# Antibody substitutions against a DUF2835 protein

The target is a DUF2835 domain-containing protein from Gammaproteobacteria: MKEFYFTLSMSYSQCLAYYKGRISAVQVIDDAGRKIRFPANKLLPYMSQIGIRGRFRLLLDANNKFIRLDRVH

The starting binder is an antibody Fv: VH: EVQLVQSGAEVKKPGSSVKVSCKASGYTFNKGIISWVRQAPGQGLEWMGEILLILGETYYAQKFQGRVTITADESTSTAYMELSSLRSEDTAVYYCARLASGGAYSDYWGQGTLVTVSS VL: NFMLTQPHSVSESPGKTVTISCTRSSGDIFINYVQWYQQRPGSAPTTVIYRNNERQSGVPDRFSGSIDSSSNSASLTISGLKTEDEADYYCQSSDTDNNPLVFGGGTKLTVL

This is the structural model for those sequences.
């Protein structure tokens, strides 16, 4: 099991692409500078009318399959 | 069955405006997205903008910002696209399209409305 | 801002296979879903492929879509070509920020 920590800041305008279902994957840079990618629909629970701003923990299995995304604050 | 029926062809003079209607049926109109796409003769498809009806918000391609206005009347399930300050380059077929639930892609298209701009 | 580049035309014989490419100029093709539309002369476009590789209802399984991250491109593949497949084909994608829809320039498929 692999853990990745990153900060994400998105305006409401940026979140609209996810609400519209136009985005297949999210790509972020974690605290260690690693590029990571996970399915876009996993970000939807954290979105609001004011956008998204927070810190997140991404858990992947040994084959880089998505396990869980947590808001850590 | 989902249908999008557009208003008829129009001939306009340069400098005038045109307002094309798109009457929707067969789905819940007020939760959808209607997109407007045009096609000049012999040319490709060009996105103009869209209205996100659940939020009442509009988004325009930068090329048309300031000249296009997209509106909707939920009581008649009709969307409108108005293009002002018409030029000969605006001669095109104008399509409305419903974007599928979530807004990712067009799944139903209107029949098209030819707008001809000539002196 | 980005562009989607398609070949202007392709041709192939009935029964053969054709592939139409769609190359994204900036940003990763994989991040934003790609759609494919078919337009016959005098008609409105219709959707054949959405979300990279999903067929619209009523589209035969000889139509398929794919993504190639290494070339930053999408492809529409039509096998078992029929004369009724003769049409213009457009790819379409979006941008992550501010989210405009962008169409490729279109490809005229001729079935000879």
């Amino acid at each position: 099991m692999k853990e990745f920590y990153f900060t994400l800041s998105m305006s409401y305008s940026q979140c609209l692409a996810y609400y519209k279902g136009r985005i297949s994957a999210v790509q972020v840079i974690d605290d260690a500078g690693r590029k990571i990618r996970f399915p876009a629909n996993k970000l939807l629970p954290y979105m609001s009318q004011i956008g998204i701003r927070g810190r997140f923990r991404l858990l992947l299995d040994a084959n880089n399959k998505f396990i869980r995304l947590d808001r850590v604050h | 069955e989902v249908q999008l029926v557009q208003s008829g062809a129009e001939v306009k003079k340069p400098g005038s405006s045109v307002k094309v209607s798109c009457k929707a049926s067969g789905y819940t109109f007020n939760k959808g997205i209607i997109s407007w796409v045009r096609q000049a003769p012999g040319q490709g498809l060009e996105w103009m903008g869209e209205i996100l009806l659940i939020l009442g918000e509009t988004y325009y391609a930068q090329k048309f910002q300031g000249r296009v206005t997209i509106t909707a009347d939920e009581s008649t399930s009709t969307a409108y696209m108005e293009l002002s300050s018409l030029r000969s380059e605006d001669t095109a077929v104008y399509y409305c399209a419903r974007l599928a639930s979530g807004g990712a892609y067009s799944d139903y298209w209107g029949q098209g409305t030819l707008v001809t701009v000539s002196s | 801002n980005f562009m989607l580049t398609q070949p202007h035309s392709v041709s192939e014989s009935p029964g053969k296979t054709v592939t139409i490419s769609c190359t994204r100029s900036s940003g990763d093709i994989f991040i934003n879903y790609v759609q494919w539309y078919q337009q016959r002369p005098g008609s409105a476009p219709t959707t054949v492929i959405y979300r990279n590789n999903e067929r619209q209802s009523g589209v035969p399984d000889r139509f398929s879509g794919s993504i190639d991250s290494s070339s930053n491109s999408a492809s529409l593949t039509i096998s078992g070509l029929k004369t009724e497949d003769e049409a213009d084909y457009y790819c379409q994608s979006s941008d992550t920020d501010n989210n405009p829809l962008v169409f490729g320039g279109g490809t005229k498929l001729t079935v000879l």

The site runs from a target helix (Y12 to K20) through a loop (G21 to S24) to the strand residues A25, Q27 and R37. HC and LC mark the antibody's heavy and light chains, and numbering is sequential along each chain. Each design is compared with the baseline, the best design up to that point. All structures and binding outcomes here come from prediction, and none is measured.

## Around the target loop

What does LC N32P do to binding? Predicted binding is severely impaired, and the starting design remains the baseline. LC N32, in CDR-L1, only grazes target R22 and I23, but its neighbours hydrogen-bond to the target backbone. The variant cannot be placed reliably on the target. Proline restricts the backbone and removes an amide hydrogen, so it may distort this stretch.

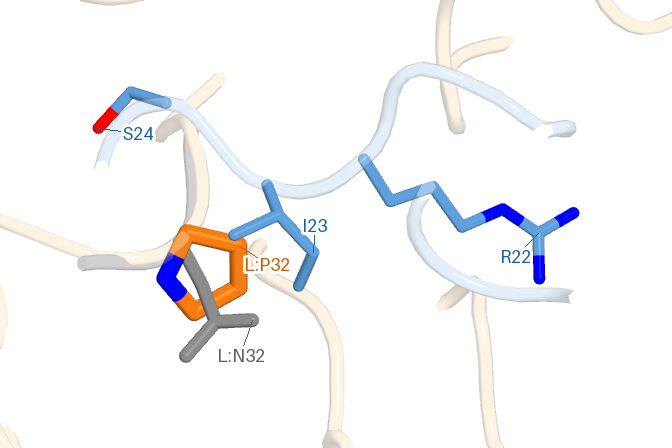
LC N32P is overlaid on the earlier pose beside target R22, I23 and S24, with the old side chain gray, the new one orange and target residues blue. Dashes in these pictures mark polar contacts in a single prediction; some don't hold up in repeat predictions, and the text doesn't count them.

Does HC L55Y + LC N99W gain or lose affinity? It loses predicted affinity and is set aside. HC L55 lightly touches target Y12 and L16, while LC N99 rests against target A17 and hydrogen-bonds to R22. No dependable binding arrangement emerges for the variant. Replacing the polar asparagine with a bulky ring is a plausible cause, but neither substitution is tested alone.

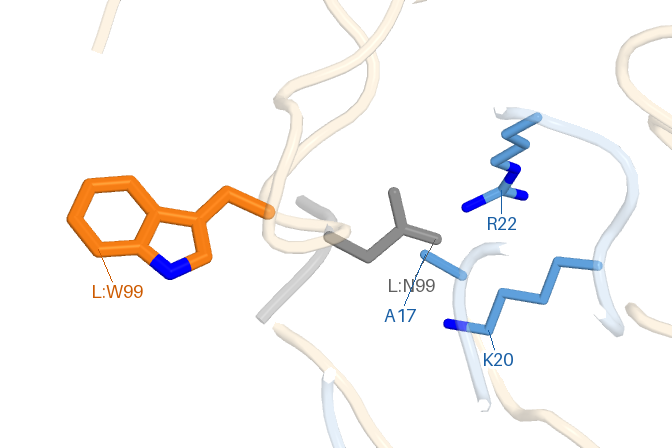
LC N99W is shown with target A17, K20 and R22.

Is HC L99E a gain, a loss or a wash? It is a predicted gain and joins the baseline. The CDR-H3 leucine hardly reaches target R22, whereas glutamate forms a salt bridge with it. A negative charge appears to suit this position beside the positively charged arginine.

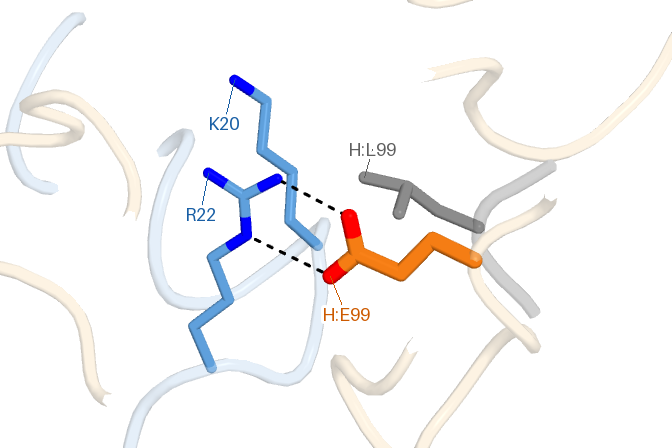
HC L99E is shown with target K20 and R22.

## Along the helix and strands

Does binding rise after LC T96W + LC D97S? No, it is predicted to fall, and the baseline stands. In CDR-L3, tryptophan keeps threonine's contact with target I23 and adds Q14 and Y18. Serine gives up aspartate's hydrogen bond to target Q14 and merely brushes S13. The extra packing may not repay that loss, though the two effects cannot be separated.

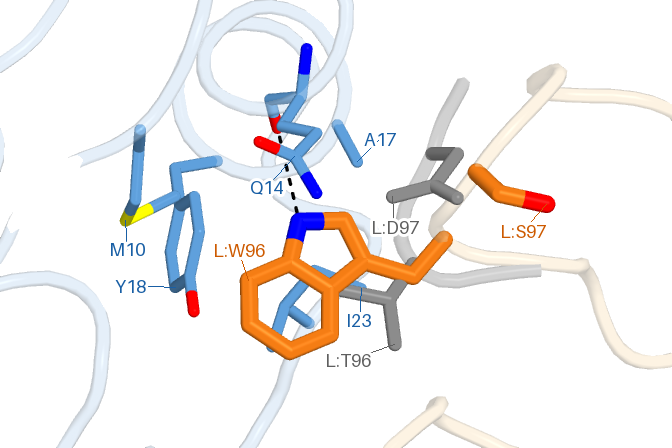
LC T96W + LC D97S is shown with target M10, Q14, A17, Y18 and I23.

Would skipping HC G103S mean missing a better binder? No, modelled binding is about the same, so glycine stays. This CDR-H3 position has no consistent target contact in the baseline, and serine adds only a glancing one with target K20.

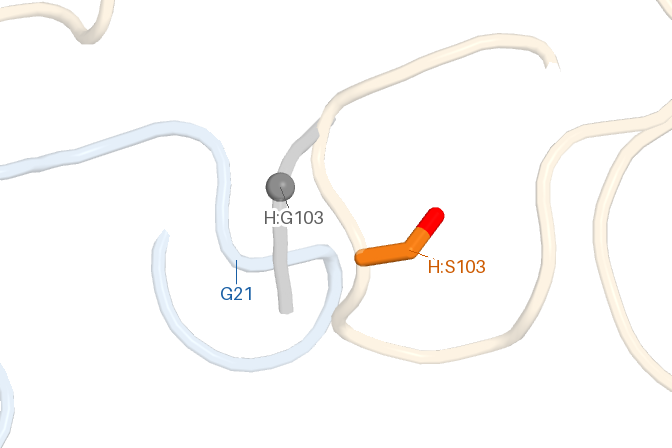
HC G103S is shown with target G21.

How does LC F30W + LC T96M affect binding? Predicted binding is essentially unchanged, and neither is kept. The larger ring at LC 30 extends its packing from target R37 to A25 and Q27, and methionine reaches target Y18 as well as I23. Meanwhile LC D97 loses its hydrogen bond to target Q14, which may offset the added surface.

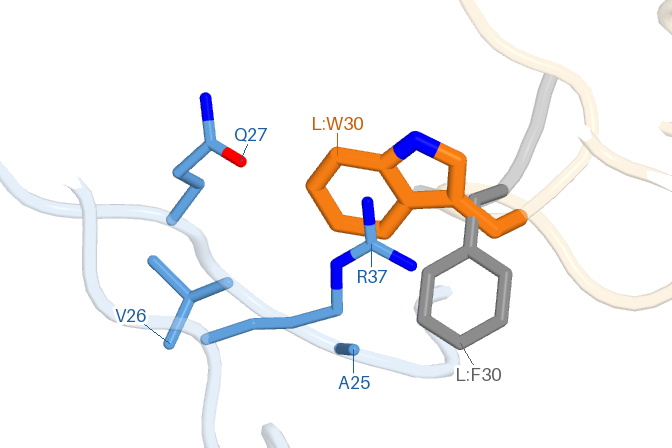
LC F30W is shown with target A25, V26, Q27 and R37.

Does HC S101I lose or gain affinity against the baseline? It gains predicted affinity and is carried forward. Serine makes no lasting target contact, while isoleucine lies against target Y19, probably a good match of hydrocarbon to aromatic ring. Two hydrogen bonds also appear: HC E57 to target Y12, and one between the backbones of HC G102 and target K20. The branched side chain may help settle CDR-H3 against the helix.

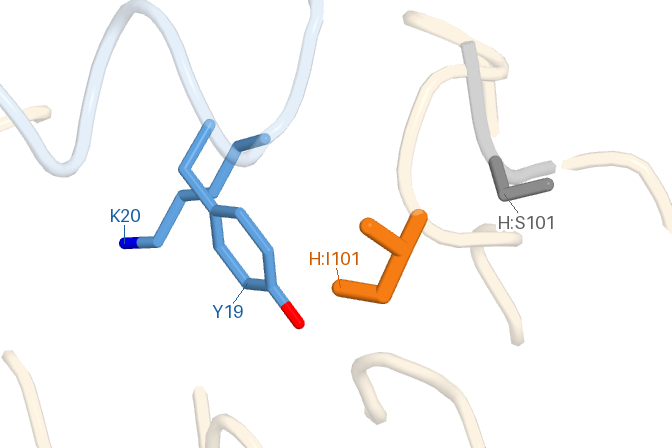
HC S101I is shown with target Y19 and K20.

## The CDR1 loops and their surroundings

Where does LC D28L land: gain, loss or wash? The prediction is a wash, and aspartate stays. Both side chains only skim target Q27. A backbone hydrogen bond appears between LC I31 and target A25 without evident benefit.

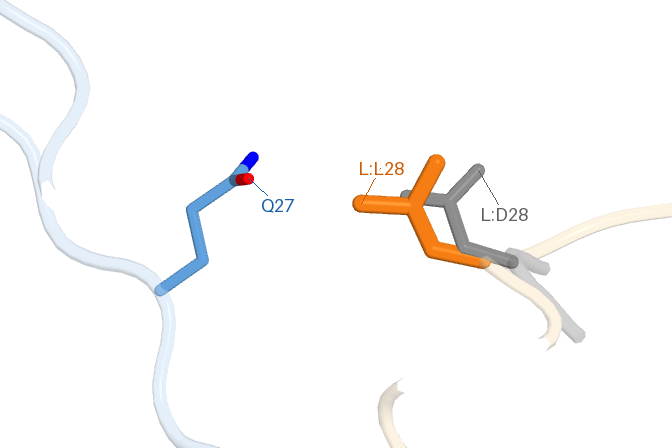
LC D28L is shown with target Q27.

Does LC E54K raise binding? No, computed binding stays flat, and the baseline holds. Neither residue at this CDR-L2 position keeps contact with the target, which probably explains why reversing the charge matters so little.

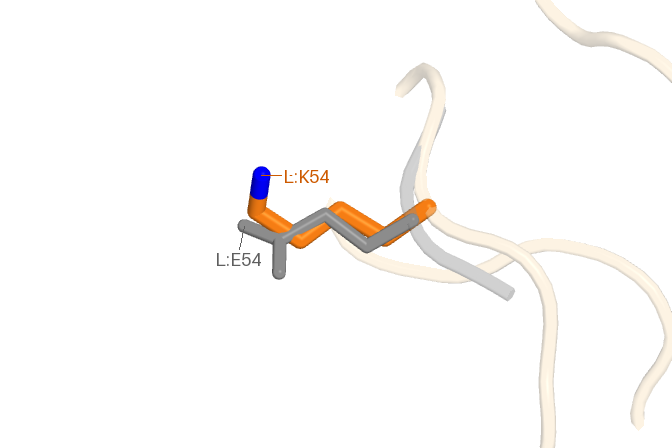
LC E54K is shown with no target residue near enough to draw.

Would passing over HC I33R + LC F30Y cost a better binder? No, predicted binding declines sharply, and the pair is dropped. In the baseline, HC I33 lies against target K20 and LC F30 against target R37. The variant has no reliable placement. Arginine beside the lysine could bring repulsion and crowding, making it the likelier cause, although the tyrosine is not tested separately.

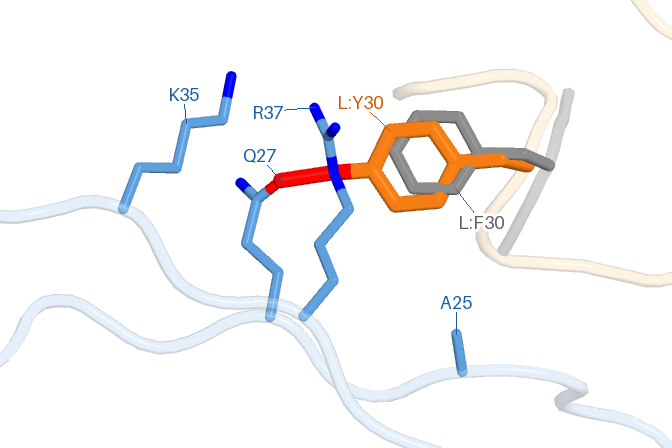
LC F30Y is shown with target A25, Q27, K35 and R37.

What is the binding outcome of LC I31L? It is predicted to be about unchanged, so isoleucine remains. Leucine preserves the backbone hydrogen bond to target S24 and the packing against A25. Further hydrogen bonds form to both, including one from the LC F30 backbone to target S24. The contacts do not explain why these bring no gain.

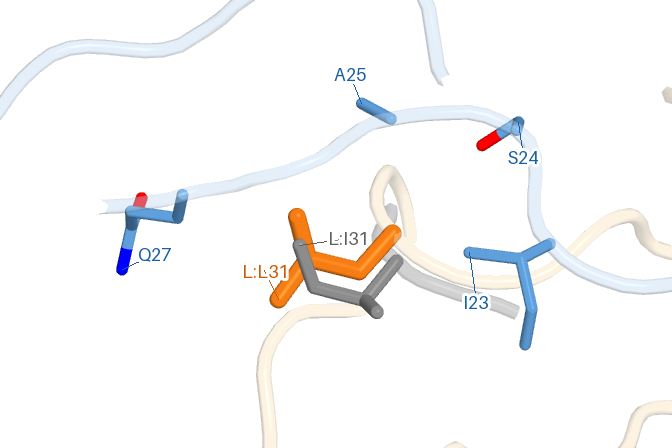
LC I31L is shown with target I23, S24, A25 and Q27.

Is affinity gained or lost with HC A100R + LC N52Y? Predicted affinity is gained, and both enter the baseline. Arginine, like alanine before it, scarcely meets target K20. In CDR-L2, tyrosine reaches target S24 where asparagine has no regular contact, and LC F30 now also lies against target Q27. The new packing suggests that the tyrosine helps, but the gain belongs to the pair.

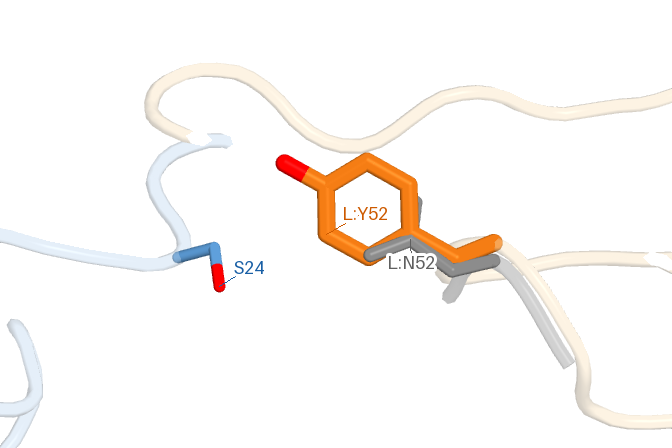
LC N52Y is shown with target S24.

## The residues facing target R22

Is HC E99Y + LC L101W a gain, a loss or a wash? It is a large predicted loss and is not kept. Tyrosine forfeits the salt bridge to target R22 and finds no stable contact in exchange. Tryptophan packs against that arginine as leucine does, and LC N99 gains packing with target A17 and R22. Losing the charge probably hurts, and the two large rings may also crowd the site.

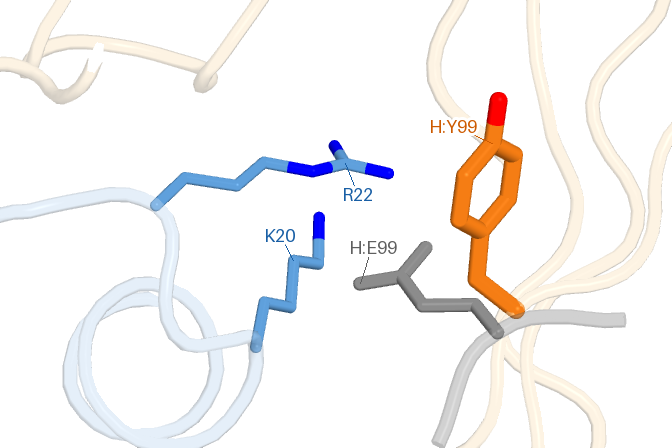
HC E99Y is shown with target K20 and R22.

Does binding go up with LC I31L + LC S94D? No, modelled binding falls, and the baseline stays. Leucine again retains its contacts and adds a backbone bond to target A25. Aspartate sits against target R22 as serine does, without forming a salt bridge. Since LC I31L alone is neutral on the earlier baseline, suspicion falls on the aspartate, perhaps one acid too many around an arginine already paired with HC E50 and HC E99.

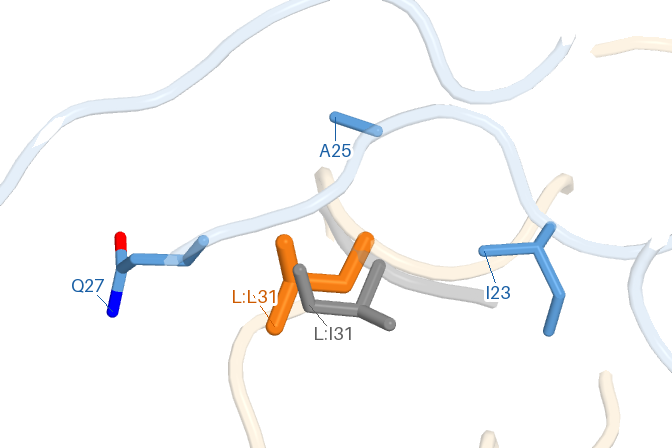
LC I31L is shown with target I23, A25 and Q27.

Would omitting HC E99Y + LC F30Q mean overlooking a better binder? No, binding is expected to decline, so neither is adopted. The HC E99 salt bridge to target R22 disappears again. Glutamine loses the ring's packing with target Q27 but stays against R37 and hydrogen-bonds to it, while LC D28 gains a salt bridge to that same arginine. These additions apparently fail to cover the losses.

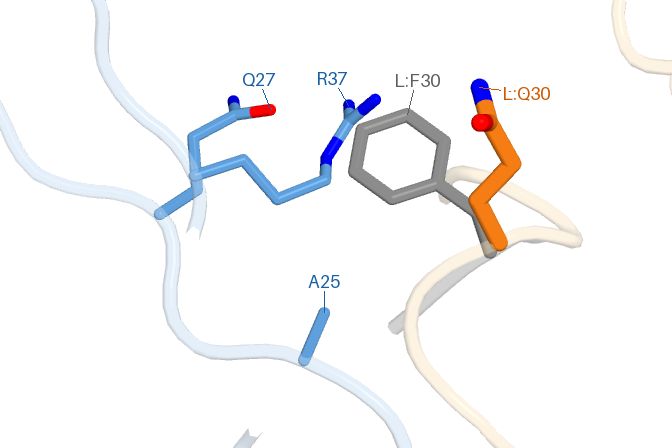
LC F30Q is shown with target A25, Q27 and R37.

How does binding respond to HC E99S + LC Y33F? Predicted binding is greatly impaired, and the baseline is retained. Phenylalanine keeps tyrosine's backbone bond to target R22 and its packing along R22, I23 and S24. Serine loses the salt bridge to target R22, and LC F30 no longer packs against target Q27. The missing glutamate is the likeliest cause, though the lost tyrosine hydroxyl may contribute.

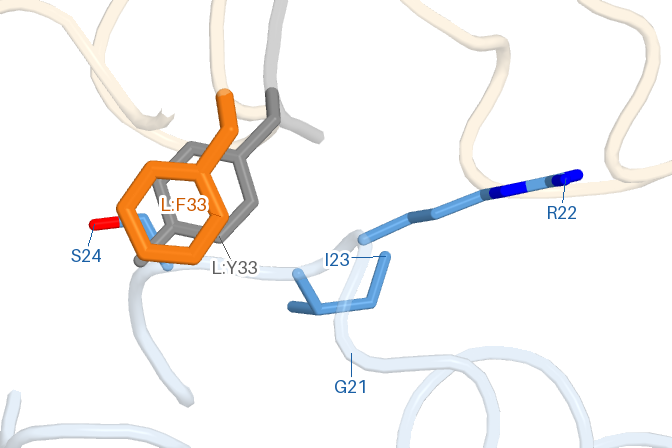
LC Y33F is shown with target G21, R22, I23 and S24.

## The whole interface

The best design carries HC L99E + HC A100R + HC S101I + LC N52Y. It is predicted to bind far better than the start, with moderate confidence in the modelled interface.

Its sequence is: VH: EVQLVQSGAEVKKPGSSVKVSCKASGYTFNKGIISWVRQAPGQGLEWMGEILLILGETYYAQKFQGRVTITADESTSTAYMELSSLRSEDTAVYYCARERIGGAYSDYWGQGTLVTVSS VL: NFMLTQPHSVSESPGKTVTISCTRSSGDIFINYVQWYQQRPGSAPTTVIYRYNERQSGVPDRFSGSIDSSSNSASLTISGLKTEDEADYYCQSSDTDNNPLVFGGGTKLTVL

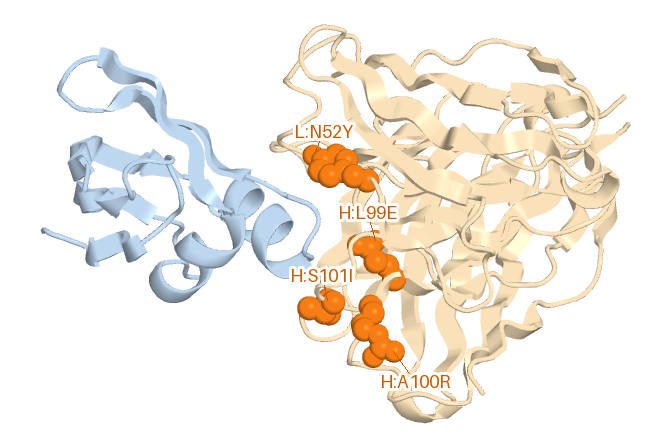
The final complex shows the target in pale blue and the binder in pale orange, with side chains that differ from the start as orange spheres.

The predictions favor a binder built around target R22 and K20. Glutamate at HC 50 pairs with both, and glutamate at HC 99 gives R22 another partner. LC Y33, LC S94 and LC L101 pack around that arginine, and the polar LC N99 hydrogen-bonds to it. The backbones of LC I31, LC Y33 and HC G102 hold the target's main chain.

Around this core, they favor a hydrophobic side chain at HC 101 and, in company with HC R100, a tyrosine at LC 52 against target S24. The best design also keeps a ring at LC 30 against the strands and the hydrogen bond from LC D97 to target Q14.

They disfavor proline at LC 32. On the less direct evidence of paired substitutions, they also disfavor removing HC E99 or placing arginine at HC 33, aspartate at LC 94, or tryptophan at LC 99 or LC 101. Extra contacts do not reliably improve predicted binding, especially when an existing salt bridge or hydrogen bond is lost along the way.